# Substitutions in an antibody Fv against a Halomonas GFA family protein

The target is a GFA family protein from Halomonas sp.: MTESSTPQTAEGGCFCSAVRYRIIGPPLLSIICHCNTCRRTSSAPSVGWLTVNRGCFELLGDPLQQFTSSPGVERTFCAKCGSPITYVSTDDPDTVDITTLSLDHPELFPPSREMWLEHRVPWESSNKSLRQYPRDSSDGPYHGT

Starting Fv, each chain numbered sequentially: VH: QVQLVQSGAEVKKPGSSVKVSCKASGYTGTSKSRHWVRQAPGQGLEWMGWISTSRGLEQYNEKFKGRVTITADKSTSTAYMELSSLRSEDTAVYYCARSTEDAYYWGQGTTVTVSS VL: DIQMTQSPSSLSASVGDRVTITCKASQNIRKHLAWYQQKPGKAPKSLISSATSKQSGVPSRFSGSGSGTDFTLTISSLQPEDFATYFCQQHFNSIETFGQGTKVEIK

Predicted complex (target, then binder):
Amino acid sequence: MTESSTPQTAEGGCFCSAVRYRIIGPPLLSIICHCNTCRRTSSAPSVGWLTVNRGCFELLGDPLQQFTSSPGVERTFCAKCGSPITYVSTDDPDTVDITTLSLDHPELFPPSREMWLEHRVPWESSNKSLRQYPRDSSDGPYHGT
Amino acid sequence: QVQLVQSGAEVKKPGSSVKVSCKASGYTGTSKSRHWVRQAPGQGLEWMGWISTSRGLEQYNEKFKGRVTITADKSTSTAYMELSSLRSEDTAVYYCARSTEDAYYWGQGTTVTVSS
Amino acid sequence: DIQMTQSPSSLSASVGDRVTITCKASQNIRKHLAWYQQKPGKAPKSLISSATSKQSGVPSRFSGSGSGTDFTLTISSLQPEDFATYFCQQHFNSIETFGQGTKVEIK
């Protein structure tokens, strides 16, 4: 009874708490990306992304700083502590991706797909229980290990 | 400059299906996101659904769920909308659109007439 | 679903009049609202995005305002080419809904 009236929101932010945000309603997709750009911009073997409708992401605190990582792609981060927060592409303007691990409770948003496995570093294990792709979702299934 | 070009007008009988195409030209991109909206004669605009092939996402207006299928071919920059079990009230102009900056760029529309 | 309610449903006005059309959302959509103009037999034309941002080539007499649930399209001095139907649309969530439209007619 009371659980059905619980707001469908989740919050997150950067390491230093200067950037805070809210997502509203259920997310569209949760993934792990191994692409070269994600690896280098986050200095990590892979990055978790949570996709929401563009209007369902709301900043609550300080504004984000941004940079263009490739044509039509803007990535944002906290200007004070560097935590990466969002990814937006002009080729897919209806959505925004949010770094899953910047959410207060990232355990509530397990990934269902693993992307860009052809760029995976050899010492980073893949999760074969996920749907696996060599590049983006428009490609066929990933067959390497 | 992106141009959206839709397939030509169609006349259909009740109970049949129609498949409308929407090709993007004059611009290149990696994602082929498309929205579909219809407008019955003298009526307002009714959102039907959308697709993103790069993300493998599609969503439909619940009103049409079960009768509408939206697909896309990334290699040809073409999206398709198929509406099955046609009824006379499905007579409308069907638009495809791309969004940007919280607004749509619209195709020219495809008139679908359902009559016996 | 987010309901978009426009008012009035139609209005009659003369060239030179100031015209105001309102759009009310059933919930807070912040600034995720667009305005469109549609003439008979034509696809809608985008006028305003993000509640207030005029699209390229849109005359200065058009302006959008509002945030949250209440939004307004204003035509400061109506011209003959402005007689058309106007729609609002929300872009807040996955089901992108439209207002029912406002027909602006010559008096």

All structures and binding effects here come from computation, not measurement.

## Step 1: heavy p.Gly56Gln/light p.Arg30Lys

The heavy Gly56 backbone hydrogen-bonds to target Arg113, while light Arg30 bonds to the target backbone at Gly55 and Phe57 and touches Glu58. Is binding enhanced in this variant?

No, predicted binding is essentially unaltered, and the starting design remains the template. Gln56 keeps the bond and rests against target Ser137 and Ser138. Lys30 trades its hydrogen bonds for a salt bridge to target Glu58, perhaps an even exchange.

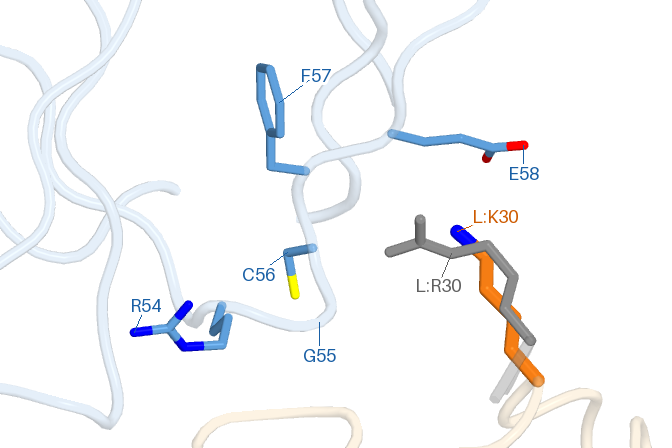
Light p.Arg30Lys beside target Gly55, Phe57 and Glu58, with the old side chain gray, the new one orange and the target blue. In every panel, a dashed line is a polar contact in that particular model; some don't hold up in repeat predictions, and the text doesn't count them.

## Step 2: heavy p.Ser33Asp/light p.Phe92Tyr

Heavy Ser33 grazes target Asp91, Asp92 and Asp94. Light Phe92 lies against target Gly55, their backbones hydrogen-bonded. What do these substitutions do to the strength of the complex?

They weaken it greatly in the prediction, so the template stands. Tyr92 loses the backbone bond, and Asp33 brings negative charge near target Asp94, which loses its packing with heavy His35 and Trp50. Repulsion probably contributes.

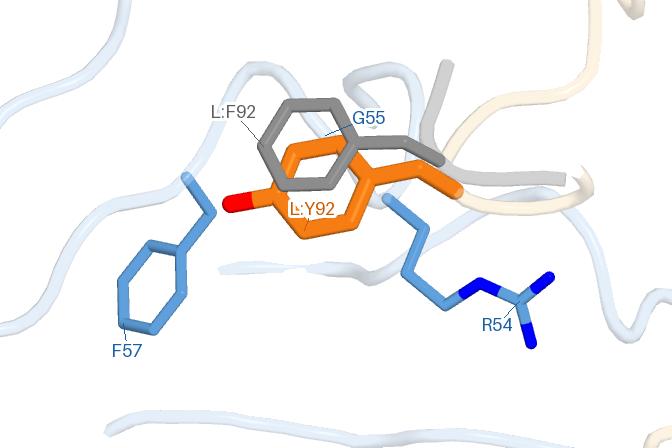
Light p.Phe92Tyr near target Arg54, Gly55 and Phe57, with the old binder overlaid on the new pose.

## Step 3: heavy p.Arg55Ile/p.Gly56Glu

Heavy Arg55 salt-bridges to target Asp97, hydrogen-bonds to Thr51 and Thr95, and touches Asp92. Its backbone and that of heavy Gly56 bond to target Arg113. How do these substitutions alter the interaction?

The modelled interaction is sharply diminished, and the template stays. The variant cannot be placed reliably, but removing a positive charge and adding a negative one plausibly suits this acidic patch poorly.

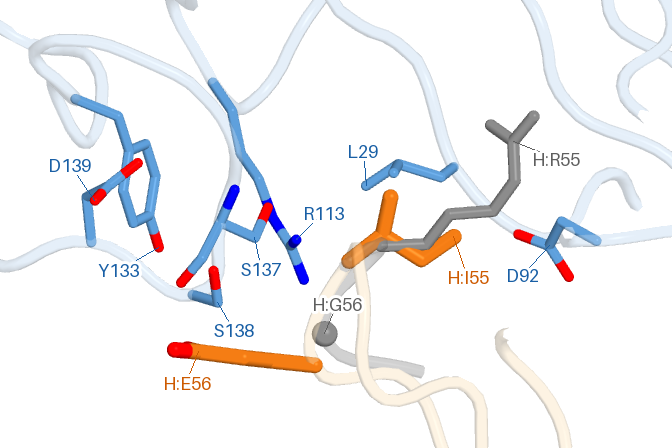
Heavy p.Arg55Ile/p.Gly56Glu overlaid on the earlier pose, near target Asp92, Arg113 and Ser137.

## Step 4: heavy p.Thr53Ala/p.Arg55Leu

Heavy Thr53 only brushes target Ser137 and Ser138, while heavy Arg55 holds the bridge to target Asp97. Is binding worse or better with this pair?

It is predicted to be far worse, and neither substitution is kept. No dependable pose emerges. Leucine cannot form arginine's salt bridge or side-chain hydrogen bonds, a likely cost, though Ala53 may also matter.

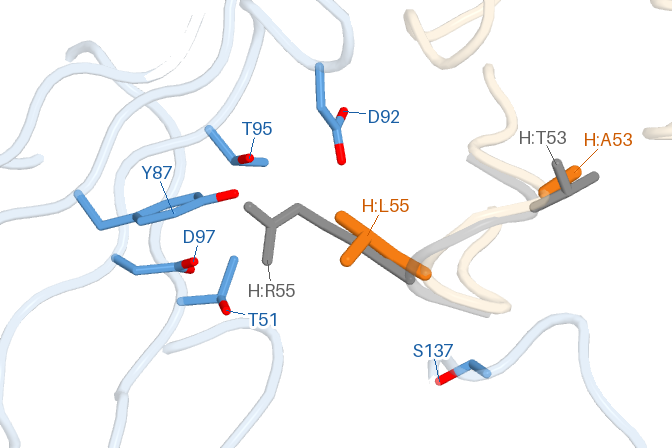
Heavy p.Thr53Ala/p.Arg55Leu overlaid on the earlier pose, near target Thr51, Thr95 and Asp97.

## Step 5: heavy p.His35Phe/p.Ser52Glu

Heavy His35 touches and hydrogen-bonds to target Asp94, and heavy Ser52 bonds to target Asp92. How is the thermodynamic favorability of binding affected?

Computed favorability goes down steeply, leaving the template unchanged. The variant's position is uncertain. Presumably the two aspartates each lose a hydrogen-bond donor, and the glutamate repels them.

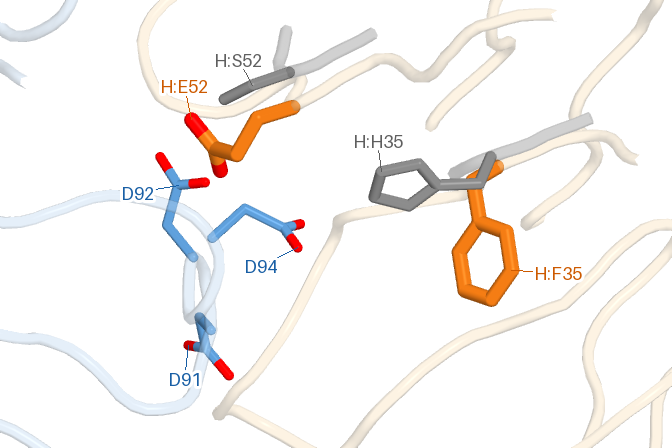
Heavy p.His35Phe/p.Ser52Glu overlaid on the earlier pose, beside target Asp91, Asp92 and Asp94.

## Step 6: heavy p.Gly29Ser/p.Ser31Gly

Heavy Gly29 and Ser31, in CDR-H1, scarcely reach target Asp91. If the budget covers only variants that improve binding, does this one qualify?

It doesn't; predicted binding is about flat, and the template stays. Ser29 makes no lasting contact and Gly31 still skims target Asp91, suggesting that these residues contribute little.

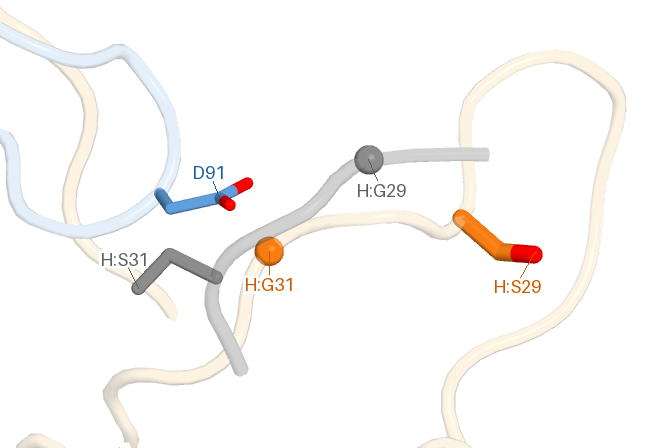
Heavy p.Gly29Ser/p.Ser31Gly near target Asp91, with the old binder overlaid on the new pose.

## Step 7: heavy p.Gly29Pro/p.Ser31Asp

The same two heavy residues at the fringe of target Asp91 now become proline and aspartate. Is binding enhanced?

No, it is diminished in the prediction, and the pair is dropped. Pro29 finds no stable contact, and Asp31 sits near target Asp91. Repulsion there, or proline's constraint on the loop, may outweigh a new salt bridge between heavy Asp102 and target Arg54.

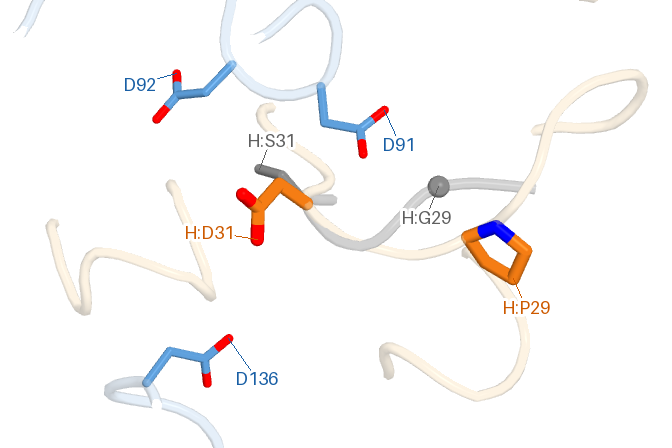
Heavy p.Gly29Pro/p.Ser31Asp with target Asp91, Asp92 and Asp136.

## Step 8: heavy p.Ser99Arg/light p.His32Lys

Heavy Ser99, in CDR-H3, hydrogen-bonds to target Asp94, and light His32 rests on target Gly55. What does this pair do to the strength of the complex?

It strengthens the modelled complex, and the variant becomes the template. Arg99 salt-bridges to target Asp94, while Lys32 keeps the Gly55 contact. Heavy Trp50 gains a hydrogen bond to target Asp94, and the light His91 and Phe92 backbones bond to target Asn53. Charge pairing plausibly helps, but neither substitution is tested alone.

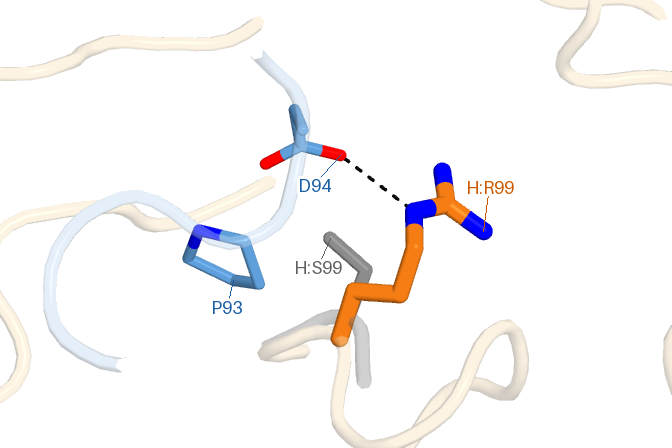
Heavy p.Ser99Arg beside target Pro93 and Asp94.

## Step 9: heavy p.Thr30Gly/p.Leu57Asn

In this template, heavy Thr30 grazes target Asp91 and heavy Leu57 nestles against target Leu28. How do the substitutions alter the interaction?

The predicted interaction is greatly diminished, so the template holds. Without a trustworthy pose, the reasons are tentative: polar asparagine is a poor partner for leucine, and glycine may loosen CDR-H1.

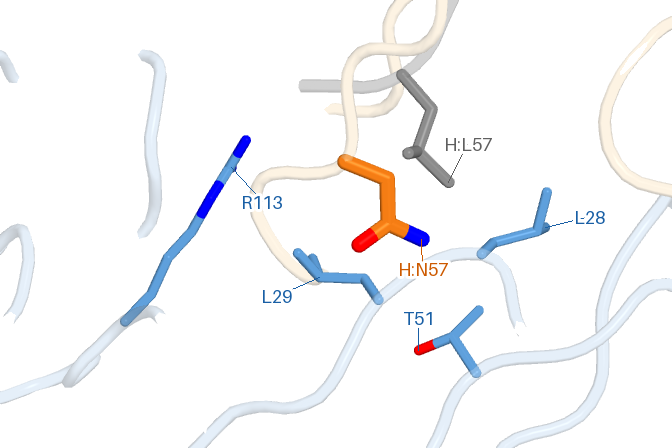
Heavy p.Leu57Asn with target Leu28, Leu29, Thr51 and Arg113.

## Step 10: heavy p.Arg55Lys/light p.Lys32Phe

Heavy Arg55 contacts target Asp92, Thr95, Asp97 and Arg113, while light Lys32 touches target Gly55. Is binding worse or better with these substitutions?

Predicted binding is better, and both enter the template. Lys55 gives up the hydrogen bond to target Thr95 but keeps the rest, including the Asp97 bridge, and touches Thr51. Phe32 covers target Arg54 and Gly55, and light Arg30 gains a bridge to target Glu58. Retained charge and broader packing may together explain the gain.

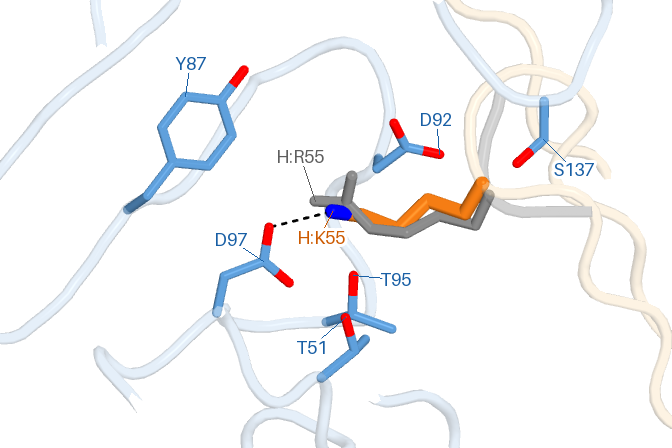
Heavy p.Arg55Lys among target Thr51, Asp92, Thr95 and Asp97.

## Step 11: heavy p.Arg99Lys/light p.Ser94Ile

Heavy Arg99 pairs with target Asp94, and light Ser94 touches target Leu28. How is the favorability of binding affected?

It goes down in the calculation, and the template stays. Lys99 keeps the salt bridge, and Ile94 contacts target Asn53 and Asp94. Despite other gains, light His91 and Phe92 lose their bonds to target Asn53, and light Arg30 loses its bridge. The pair may shift the light chain unfavorably.

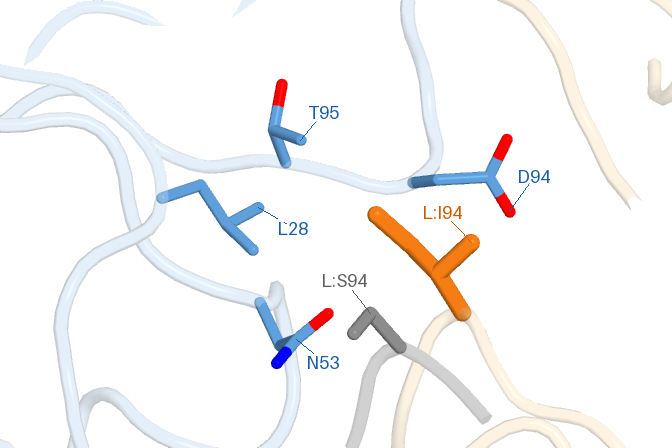
Light p.Ser94Ile with target Leu28, Asn53 and Asp94.

## Step 12: heavy p.Ser33Phe/p.Gln59Trp

Heavy Ser33 lightly contacts target Asp91, Pro93 and Asp94, and heavy Gln59 just reaches target Leu28. On a budget reserved for improved binders, does this variant qualify?

It doesn't; expected binding falls far below the template's. Phe33 presses on target Asp92 and Pro93, and Trp59 on Leu28, but heavy His35 and Trp50 lose contacts with target Asp94. The added bulk may displace these more useful interactions.

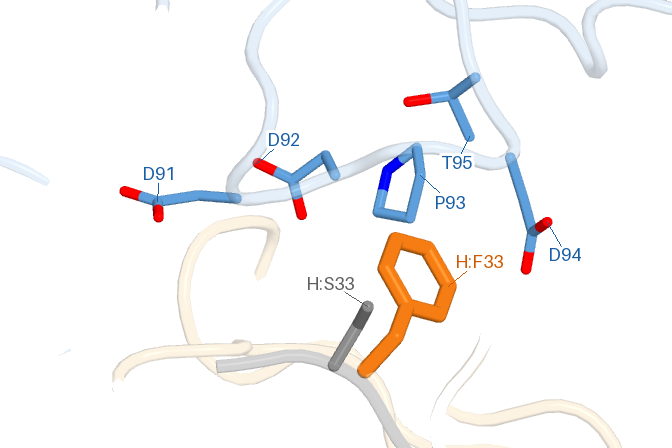
Heavy p.Ser33Phe beside target Asp92, Pro93 and Asp94.

## Step 13: heavy p.Ser33Gly/p.Ser52Asp

Heavy Ser33 skirts the target's Asp91–Asp94 loop, and heavy Ser52 hydrogen-bonds to target Asp92. Does this pair enhance binding?

No, computed binding is diminished, and the template is retained. Asp52 lies against target Asp92, likely replacing a hydrogen bond with repulsion. Gly33 only brushes target Asp91, and heavy His35 loses its packing against target Asp94.

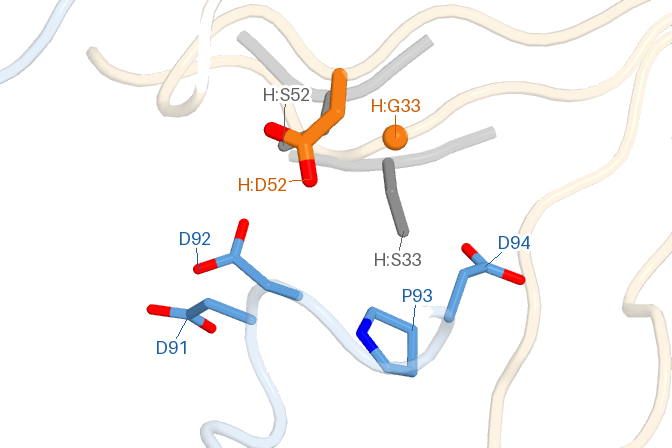
Heavy p.Ser33Gly/p.Ser52Asp beside target Asp91 through Asp94.

## Step 14: heavy p.Gly56Arg/light p.His91Thr

Through their backbones, heavy Gly56 bonds to target Arg113 and light His91 to target Asn53. What do the substitutions do to the strength of the complex?

They are predicted to weaken it and are not kept. Arg56 adds a hydrogen bond to target Ser137, and Thr91 bonds to target Arg54. However, light residues 91–93 lose their bonds to target Asn53, light Arg30 loses its bridge, and heavy Arg99 approaches the like-charged target Arg54. These costs probably exceed the gains.

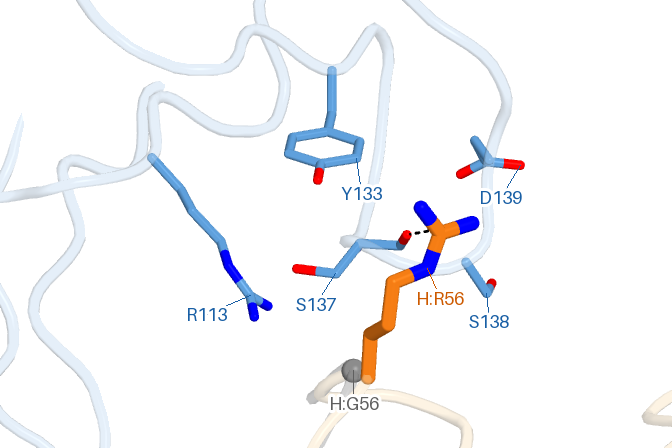
Heavy p.Gly56Arg near target Arg113, Ser137 and Ser138.

## The final design and what this target wants

The best design comes from step 10. It carries heavy p.Arg55Lys/p.Ser99Arg and light p.His32Phe, and is predicted to bind far better than the starting Fv.

Final sequence: VH: QVQLVQSGAEVKKPGSSVKVSCKASGYTGTSKSRHWVRQAPGQGLEWMGWISTSKGLEQYNEKFKGRVTITADKSTSTAYMELSSLRSEDTAVYYCARRTEDAYYWGQGTTVTVSS VL: DIQMTQSPSSLSASVGDRVTITCKASQNIRKFLAWYQQKPGKAPKSLISSATSKQSGVPSRFSGSGSGTDFTLTISSLQPEDFATYFCQQHFNSIETFGQGTKVEIK

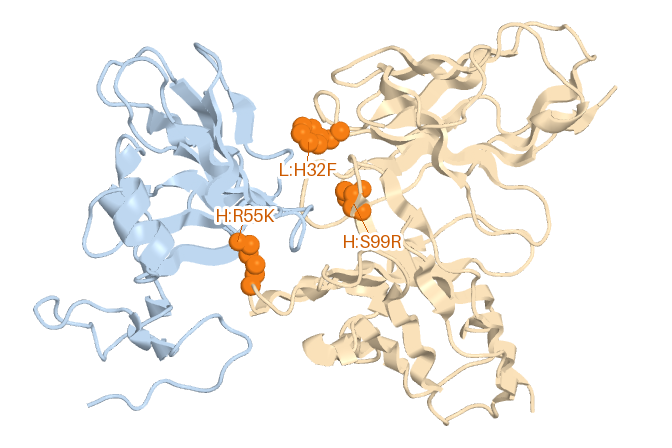
The final complex, with the target pale blue, the binder pale orange and side chains that differ from the start as orange spheres.

Because substitutions come in pairs, single-position lessons are inferences. The predictions favor positive charges and hydrogen-bond donors facing the target's aspartates: heavy Lys55 at Asp97, heavy Arg99, His35 and Trp50 at Asp94, and heavy Ser52 at Asp92. They also favor hydrophobic heavy Leu57 against target Leu28, aromatic light Phe32 over target Arg54 and Gly55, a basic light residue 30 near target Glu58, and a light 91–93 backbone that reaches target Asn53.

They disfavor acidic residues at heavy 31, 33 and 52, bulk at heavy 33, and nonpolar replacements at heavy 35 and 55. Variants that add contacts while giving up those at target Asp94 or Asn53 are predicted to bind less well.